The binder covers a largely hydrophobic surface on its target, a virulence factor from Bacillota, where the face of a helix lies beside an exposed strand edge. It is a 77-residue minibinder that meets this surface with strands, helices and loops. All structures and outcomes here are computational, coming from prediction rather than from any assay.

Target sequence: MDSLESKKALNFDLNDSLLKKYYPSKNYKKGWSDLKKYFINNGFKHRQYSGYVSLYPISMAEVVQIIKKLSSNYTWLKYCVKEFDVTIVSDEYSMKSYIQPVDVFD

Starting binder sequence: MEYNFKFRFVWDKKGEAFFLVSGFPPGEKEPARTLAFHIPPEDDDVAAALRKLLPELAKAKGATPDLTKQMGDAIFN

Predicted complex (target, then binder):
Amino acid sequence: MDSLESKKALNFDLNDSLLKKYYPSKNYKKGWSDLKKYFINNGFKHRQYSGYVSLYPISMAEVVQIIKKLSSNYTWLKYCVKEFDVTIVSDEYSMKSYIQPVDVFD
Amino acid sequence: MEYNFKFRFVWDKKGEAFFLVSGFPPGEKEPARTLAFHIPPEDDDVAAALRKLLPELAKAKGATPDLTKQMGDAIFN
């Protein structure tokens, strides 16, 4: 058991023009829905826009495996991706502390 | 020295997928090193493949034991 694992967040974007060109049907916006379903089925929850976070700690190597399968399942994806970032999720409490009211201050 | 890491997936013009790991010295906007791992569509235990490649990368020009260890920790934690 790897006690050092953390949750991982995915943030990616697709080029809409390329998605329209390469998605295998005229309803190309379904490509976003396909990815959402895939990530939810693979242990992620949706945040906002194209952001996802893993439900549980997983290794970065496990994320690589999930994206490898994604790329194999959706052959149109490789043409459309603008960027695809993965981040290690640190303590959520630390992010909330950063937002606290001290900043109203003056 | 504790490096910061950035992780990305990139697909080349032939459609081959790569996993990129960039290590940044503290406060730097340019990475000290970026490694690209090819992700073939058919295979294989990805964790095993990555674990085999890290020792090879430790022998690469510019590698240090500290950066290599931290990169391995970042990939497998």
């Amino acid at each position: 058991m790897d006690s050092l694992e953390s949750k991982k967040a995915l943030n990616f974007d697709l080029n809409d023009s390329l998605l329209k060109k390469y998605y295998p049907s005229k309803n190309y916006k379904k490509g976003w829905s396909d990815l959402k379903k895939y990530f939810i089925n693979n242990g992620f929850k949706h945040r906002q826009y194209s952001g996802y976070v893993s439900l549980y700690p997983i290794s970065m190597a496990e994320v690589v495996q999930i994206i490898k399968k994604l790329s194999s399942n959706y052959t149109w994806l490789k043409y459309c991706v603008k960027e695809f970032d993965v981040t290690i999720v640190s303590d959520e409490y630390s992010m909330k502390s950063y937002i606290q009211p001290v900043d109203v201050f003056d | 020295m504790e490096y910061n890491f950035k992780f990305r997936f990139v697909w080349d013009k032939k459609g081959e997928a790569f996993f990129l790991v960039s290590g940044f010295p503290p406060g730097e906007k340019e990475p000290a090193r970026t490694l690209a791992f090819h992700i073939p569509p058919e295979d294989d235990d990805v964790a095993a493949a990555l674990r085999k490649l890290l020792p090879e990368l430790a022998k690469a020009k510019g590698a240090t034991p500290d950066l290599t260890k931290q990169m391995g920790d970042a990939i497998f934690n």

The first design carries the loop swap P41A, which leaves predicted affinity about the same. Binder Pro41 hydrogen-bonds to target Lys68 through its backbone, and alanine keeps that bond, so the proline ring appears dispensable. The starting design remains the current lead.

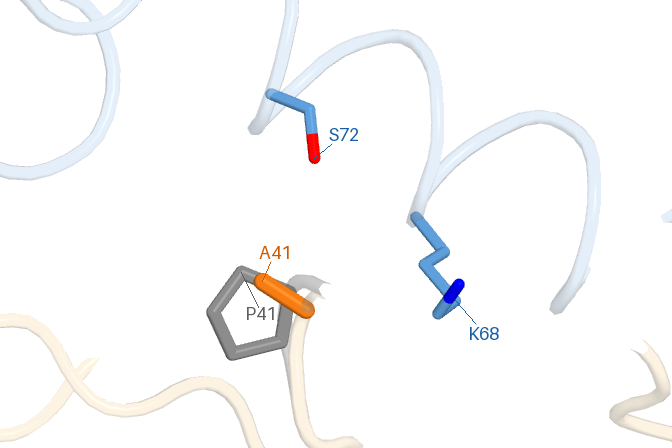
P41A is shown near target Lys68 and Ser72 with the old binder laid onto the new pose, the old side chain in gray, the new one in orange and target residues in blue. Here and below, any dashes link polar atoms that lie close in one sampled model; the text follows the consensus of the predictions, so the two can differ.

F9R, in the binder's first strand, is predicted to weaken binding greatly. Phe9 rests against target Val63, Val64, Ile67, Phe84 and Val86, and its backbone pairs with that of Phe84. With arginine, the binder can no longer be placed reliably on the target. The likely cause is the cost of burying a charge among so many nonpolar side chains, and the swap is dropped.

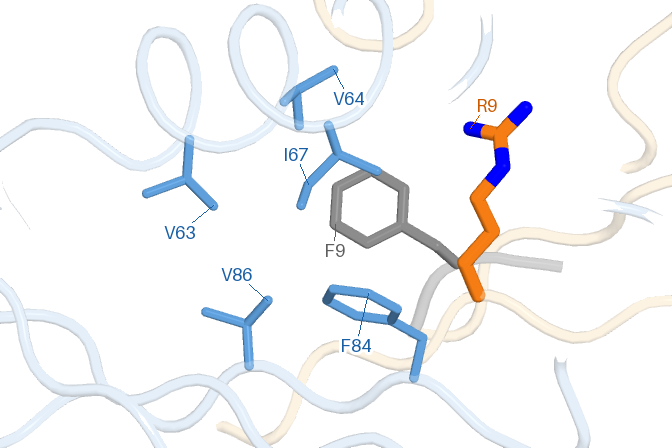
F9R is shown with target Val63, Val64, Ile67, Phe84 and Val86.

With the loop swap I39E, predicted affinity is far lower. Binder Ile39 lies against target Val64 and Lys68, whereas the glutamate design yields no dependable bound arrangement. Although glutamate could in principle pair with the lysine, the result suggests that nonpolar cover for the valine and the lysine's hydrocarbon stem matters more. Ile39 stays.

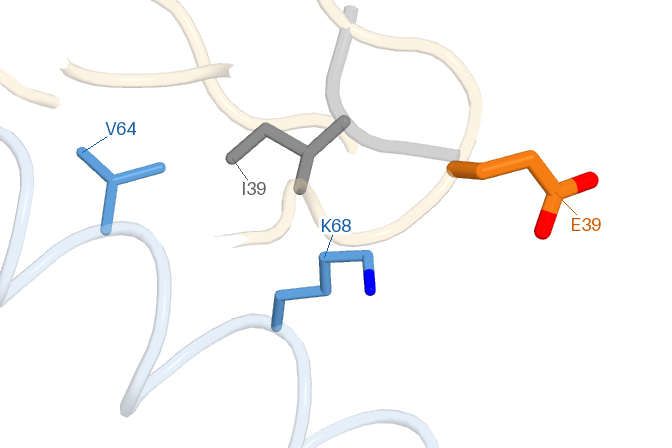
I39E is shown beside target Val64 and Lys68, with the variant laid onto the earlier design's pose.

P40R, at the next loop position, comes out ahead in the prediction. Proline and arginine both only graze target Lys68, so the contacts do not explain the gain. A change in loop flexibility is one possibility. The design with Arg40 becomes the current lead.

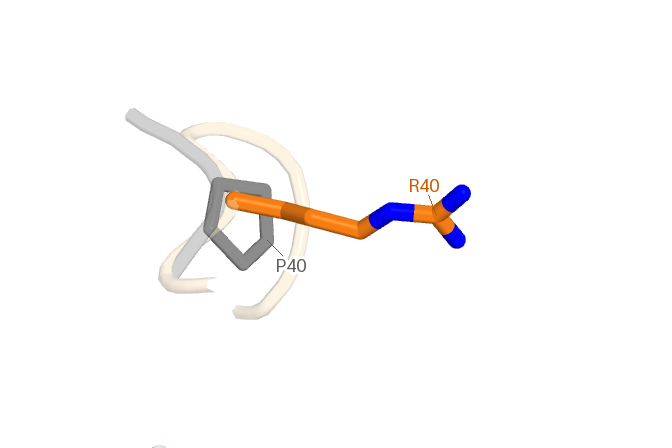
P40R is shown with no target residue close enough to draw.

W11F, in the first strand, is predicted to weaken binding relative to this lead. Binder Trp11 contacts target Ile67, Ser71, Lys78, Val81 and Phe84, and hydrogen-bonds to Ser71. Phenylalanine still meets Ser71, Lys78 and Val81, but it loses Ile67 and Phe84 and has no ring nitrogen to donate a hydrogen bond. Either the shorter reach or the missing bond could account for the decline, and tryptophan is retained.

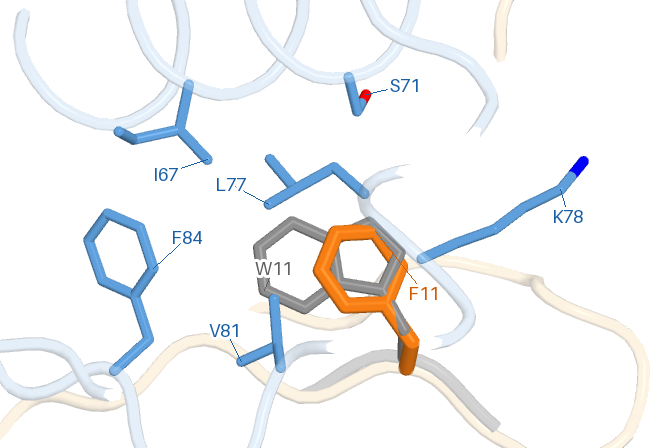
W11F is shown among target Ile67, Ser71, Leu77, Lys78, Val81 and Phe84.

The second-strand swap F19E comes out far behind in the prediction. Binder Phe19 covers target Met60 and Val64, which glutamate hardly reaches. The binder also shifts: its Lys6 now meets target Asp85, but its Phe9 leaves target Val63, its Phe76 leaves target Ala61, and its Ile75 loses a backbone hydrogen bond to target Met60. A carboxylate facing this nonpolar patch seems to unsettle the wider interface, and the swap is not kept.

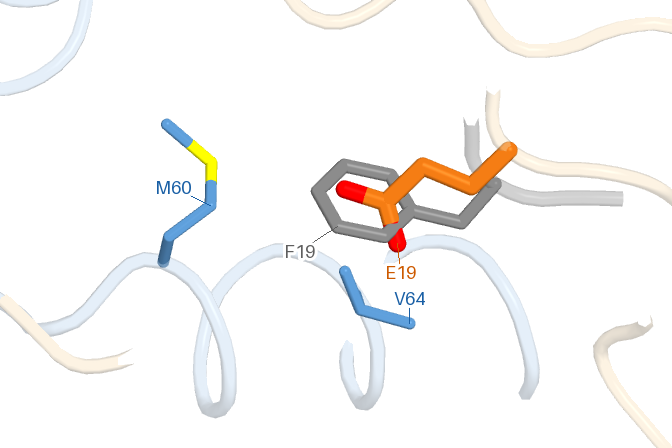
F19E is shown with target Met60 and Val64.

G15Y, also in the second strand, makes no appreciable difference to predicted affinity. Binder Gly15 only brushes target Lys78, while tyrosine settles against both Lys78 and Tyr79. Meanwhile, binder Trp11 loses its packing against target Ser71, so the gain and loss may offset each other. The current lead keeps glycine.

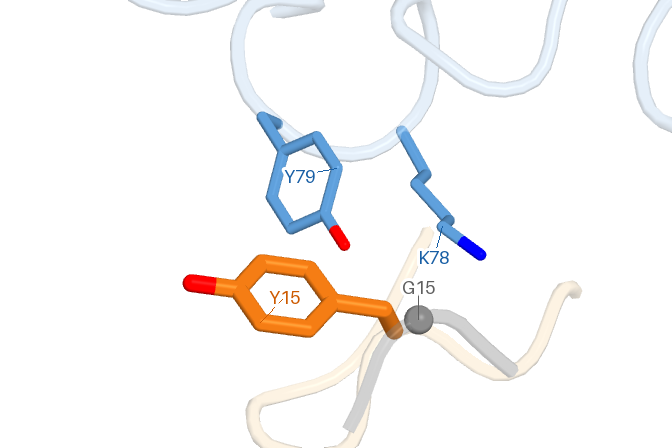
G15Y is shown next to target Lys78 and Tyr79.

At the binder's C-terminus, N77M comes out level in the prediction. Asparagine and methionine each form a backbone hydrogen bond to target Lys8. That bond needs no particular side chain, which probably explains the tolerance, and Asn77 is left in place.

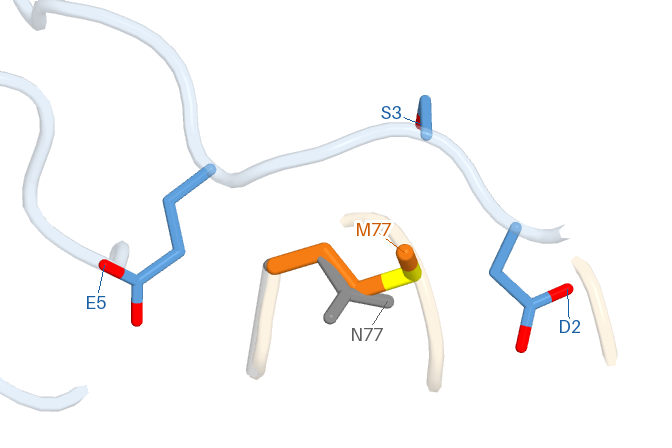
N77M is shown near target Asp2, Ser3 and Glu5.

I75L, in the binder's second helix, is predicted neither to strengthen nor to weaken binding. The backbone at this position hydrogen-bonds to the backbones of target Met60 and Ala61 before and after the swap. Moving the branch point of the side chain apparently matters little to these bonds, and the current lead is unchanged.

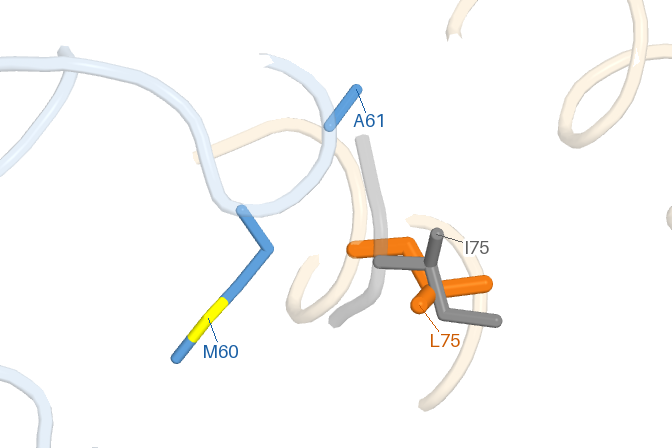
I75L is shown with target Met60 and Ala61.

L53Q, in the first helix, is predicted to strengthen binding. Neither leucine nor glutamine makes lasting contact with the target here. Elsewhere, binder Leu50 gains contact with target Val64, while binder Asn77 loses its backbone bond to target Lys8. The benefit may therefore be indirect, perhaps through a small adjustment in how the helix sits. Gln53 joins Arg40 in the current lead.

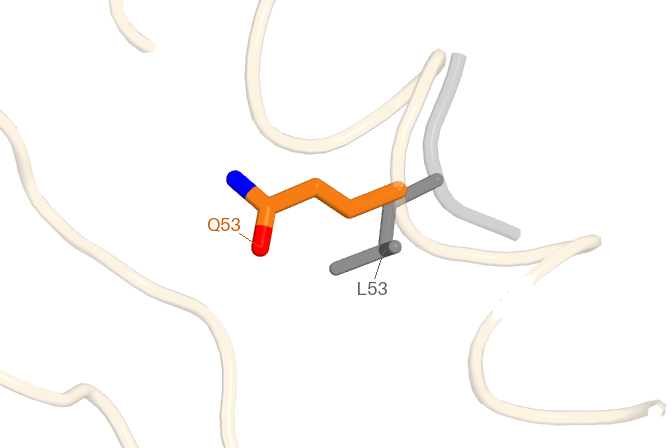
L53Q is shown without target residues, as none lies near enough.

With F19R in the second strand, predicted affinity is much lower. Arginine has no consistent contact with the target, giving up the hold of binder Phe19 on target Met60 and Val64. Binder Leu50 also parts from Val64, and a new salt bridge between binder Arg8 and target Asp85 does not make up the difference. Since both charges fare badly at position 19, the likely problem is the loss of hydrophobic packing rather than the sign of the charge. Phe19 stays.

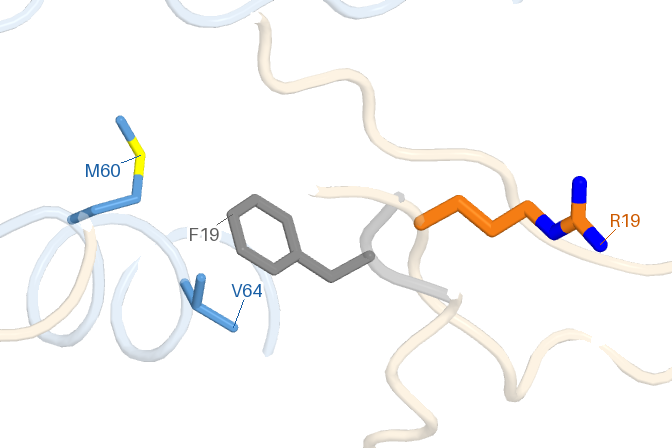
F19R is shown with target Met60 and Val64.

A17L, on the same strand, gives higher predicted affinity. Binder Ala17 has no regular partner on the target, whereas leucine reaches target Ile67, a residue also contacted by binder Phe9 and Trp11. The longer nonpolar side chain plausibly fills spare room beside this hydrophobic cluster. Leu17 is carried forward with Arg40 and Gln53.

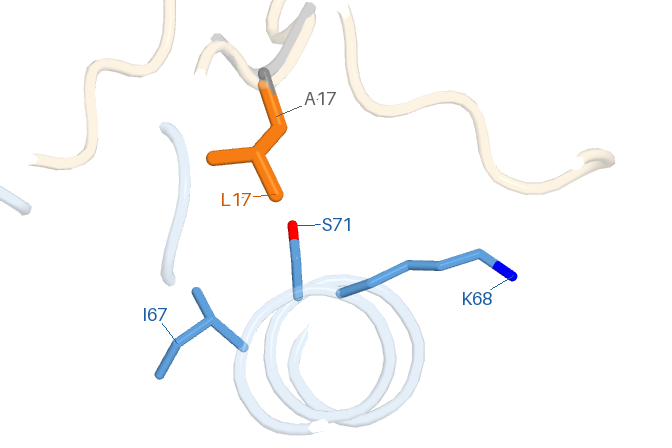
A17L is shown alongside target Ile67, Lys68 and Ser71.

D73H, in the second helix, leaves predicted binding essentially unchanged. Neither the binder's aspartate nor the histidine replacing it engages the target persistently, so there seems to be little to gain or lose. The swap is set aside.

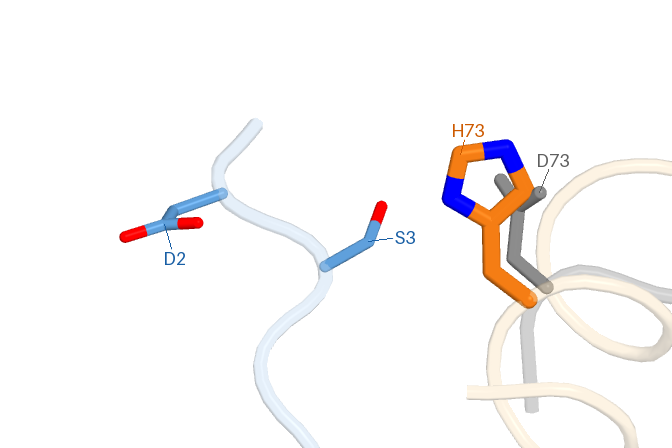
D73H is shown near target Asp2 and Ser3.

D73R, at the same position, roughly ties with the current lead in the prediction. Arginine reverses the charge and could pair with an acidic residue such as target Asp2, but like aspartate it forms no stable contact. Together, the two swaps suggest that charge matters little here, and binder Asp73 remains.

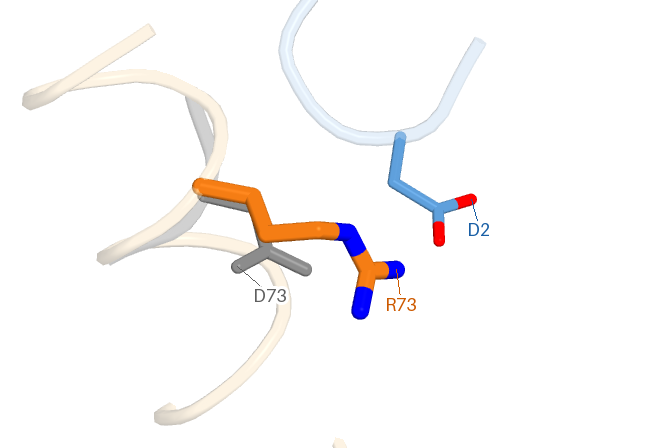
D73R is shown near target Asp2.

With the loop swap D43E, predicted affinity holds about steady. Binder Asp43 hydrogen-bonds to target Lys68 through its backbone, and glutamate does the same. The longer acidic side chain adds no salt bridge to the lysine, and it is not adopted.

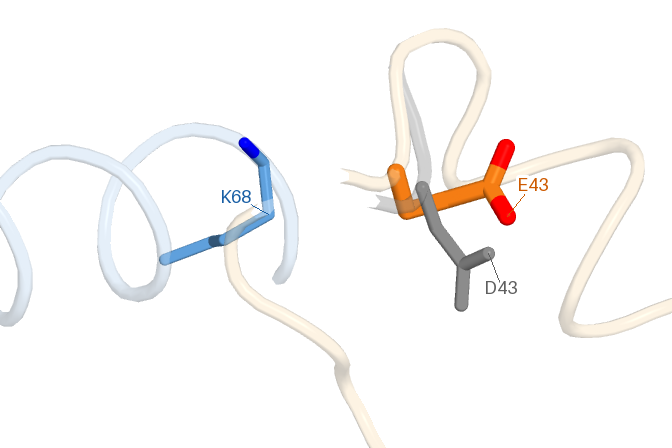
D43E is shown with target Lys68.

K61L, in the first helix, comes out about even in the prediction. Binder position 61 has no sustained contact with the target as either lysine or leucine, so the added hydrophobic surface presumably goes unused. Binder Phe7 loses its packing against target Val86 with no evident cost, and the current lead keeps Lys61.

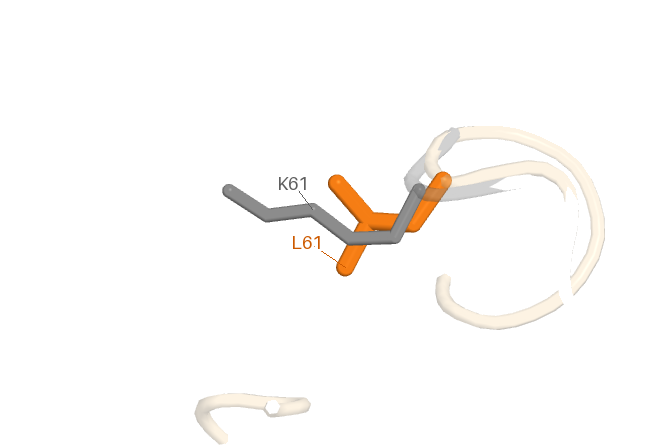
K61L is shown with no target residue in drawing range.

The best design overall combines P40R, L53Q and A17L. It comes out far ahead of the starting design in the prediction, and its interface is modelled with confidence.

Final binder sequence: MEYNFKFRFVWDKKGELFFLVSGFPPGEKEPARTLAFHIRPEDDDVAAALRKQLPELAKAKGATPDLTKQMGDAIFN

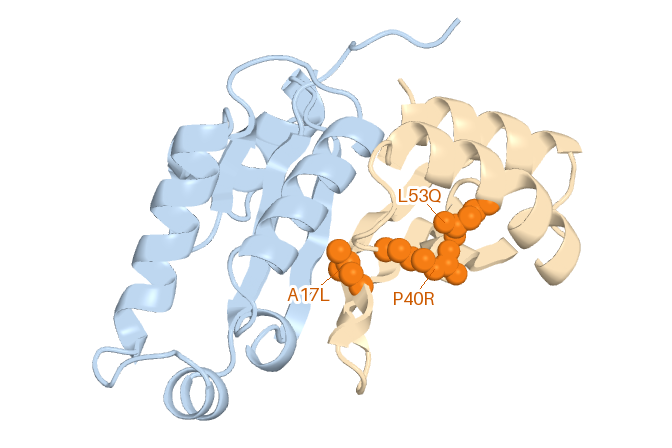
The whole final complex is shown with the target in pale blue, the binder in pale orange and the side chains that differ from the start as orange spheres.

For this target, the predictions favor a binder whose first strand pairs with the backbone of target Phe84 and Val86 while large nonpolar side chains cover target Met60, Val63, Val64 and Ile67. On the binder, the clearest preferences are for Phe9, Phe19 and Ile39 over the charged residues tried in their place. Position 11 favors tryptophan, which reaches farther than phenylalanine and hydrogen-bonds to target Ser71, and position 17 favors leucine, which is long enough to meet target Ile67. Binder Phe7, Val46, Leu50 and Phe76 complete the modelled packing, although no swap tests them. Arg40 and Gln53 are also favored, for reasons that may be indirect.

Binder positions 41, 43, 75 and 77, whose hydrogen bonds to the target run through the backbone, tolerate the swaps tried but gain nothing from them. The same indifference holds for Tyr15 and for the swaps at positions 61 and 73. The predictions argue against shrinking the ring at binder position 11 and, above all, against placing a charge at positions 9, 19 or 39, where the binder meets the target's hydrophobic face.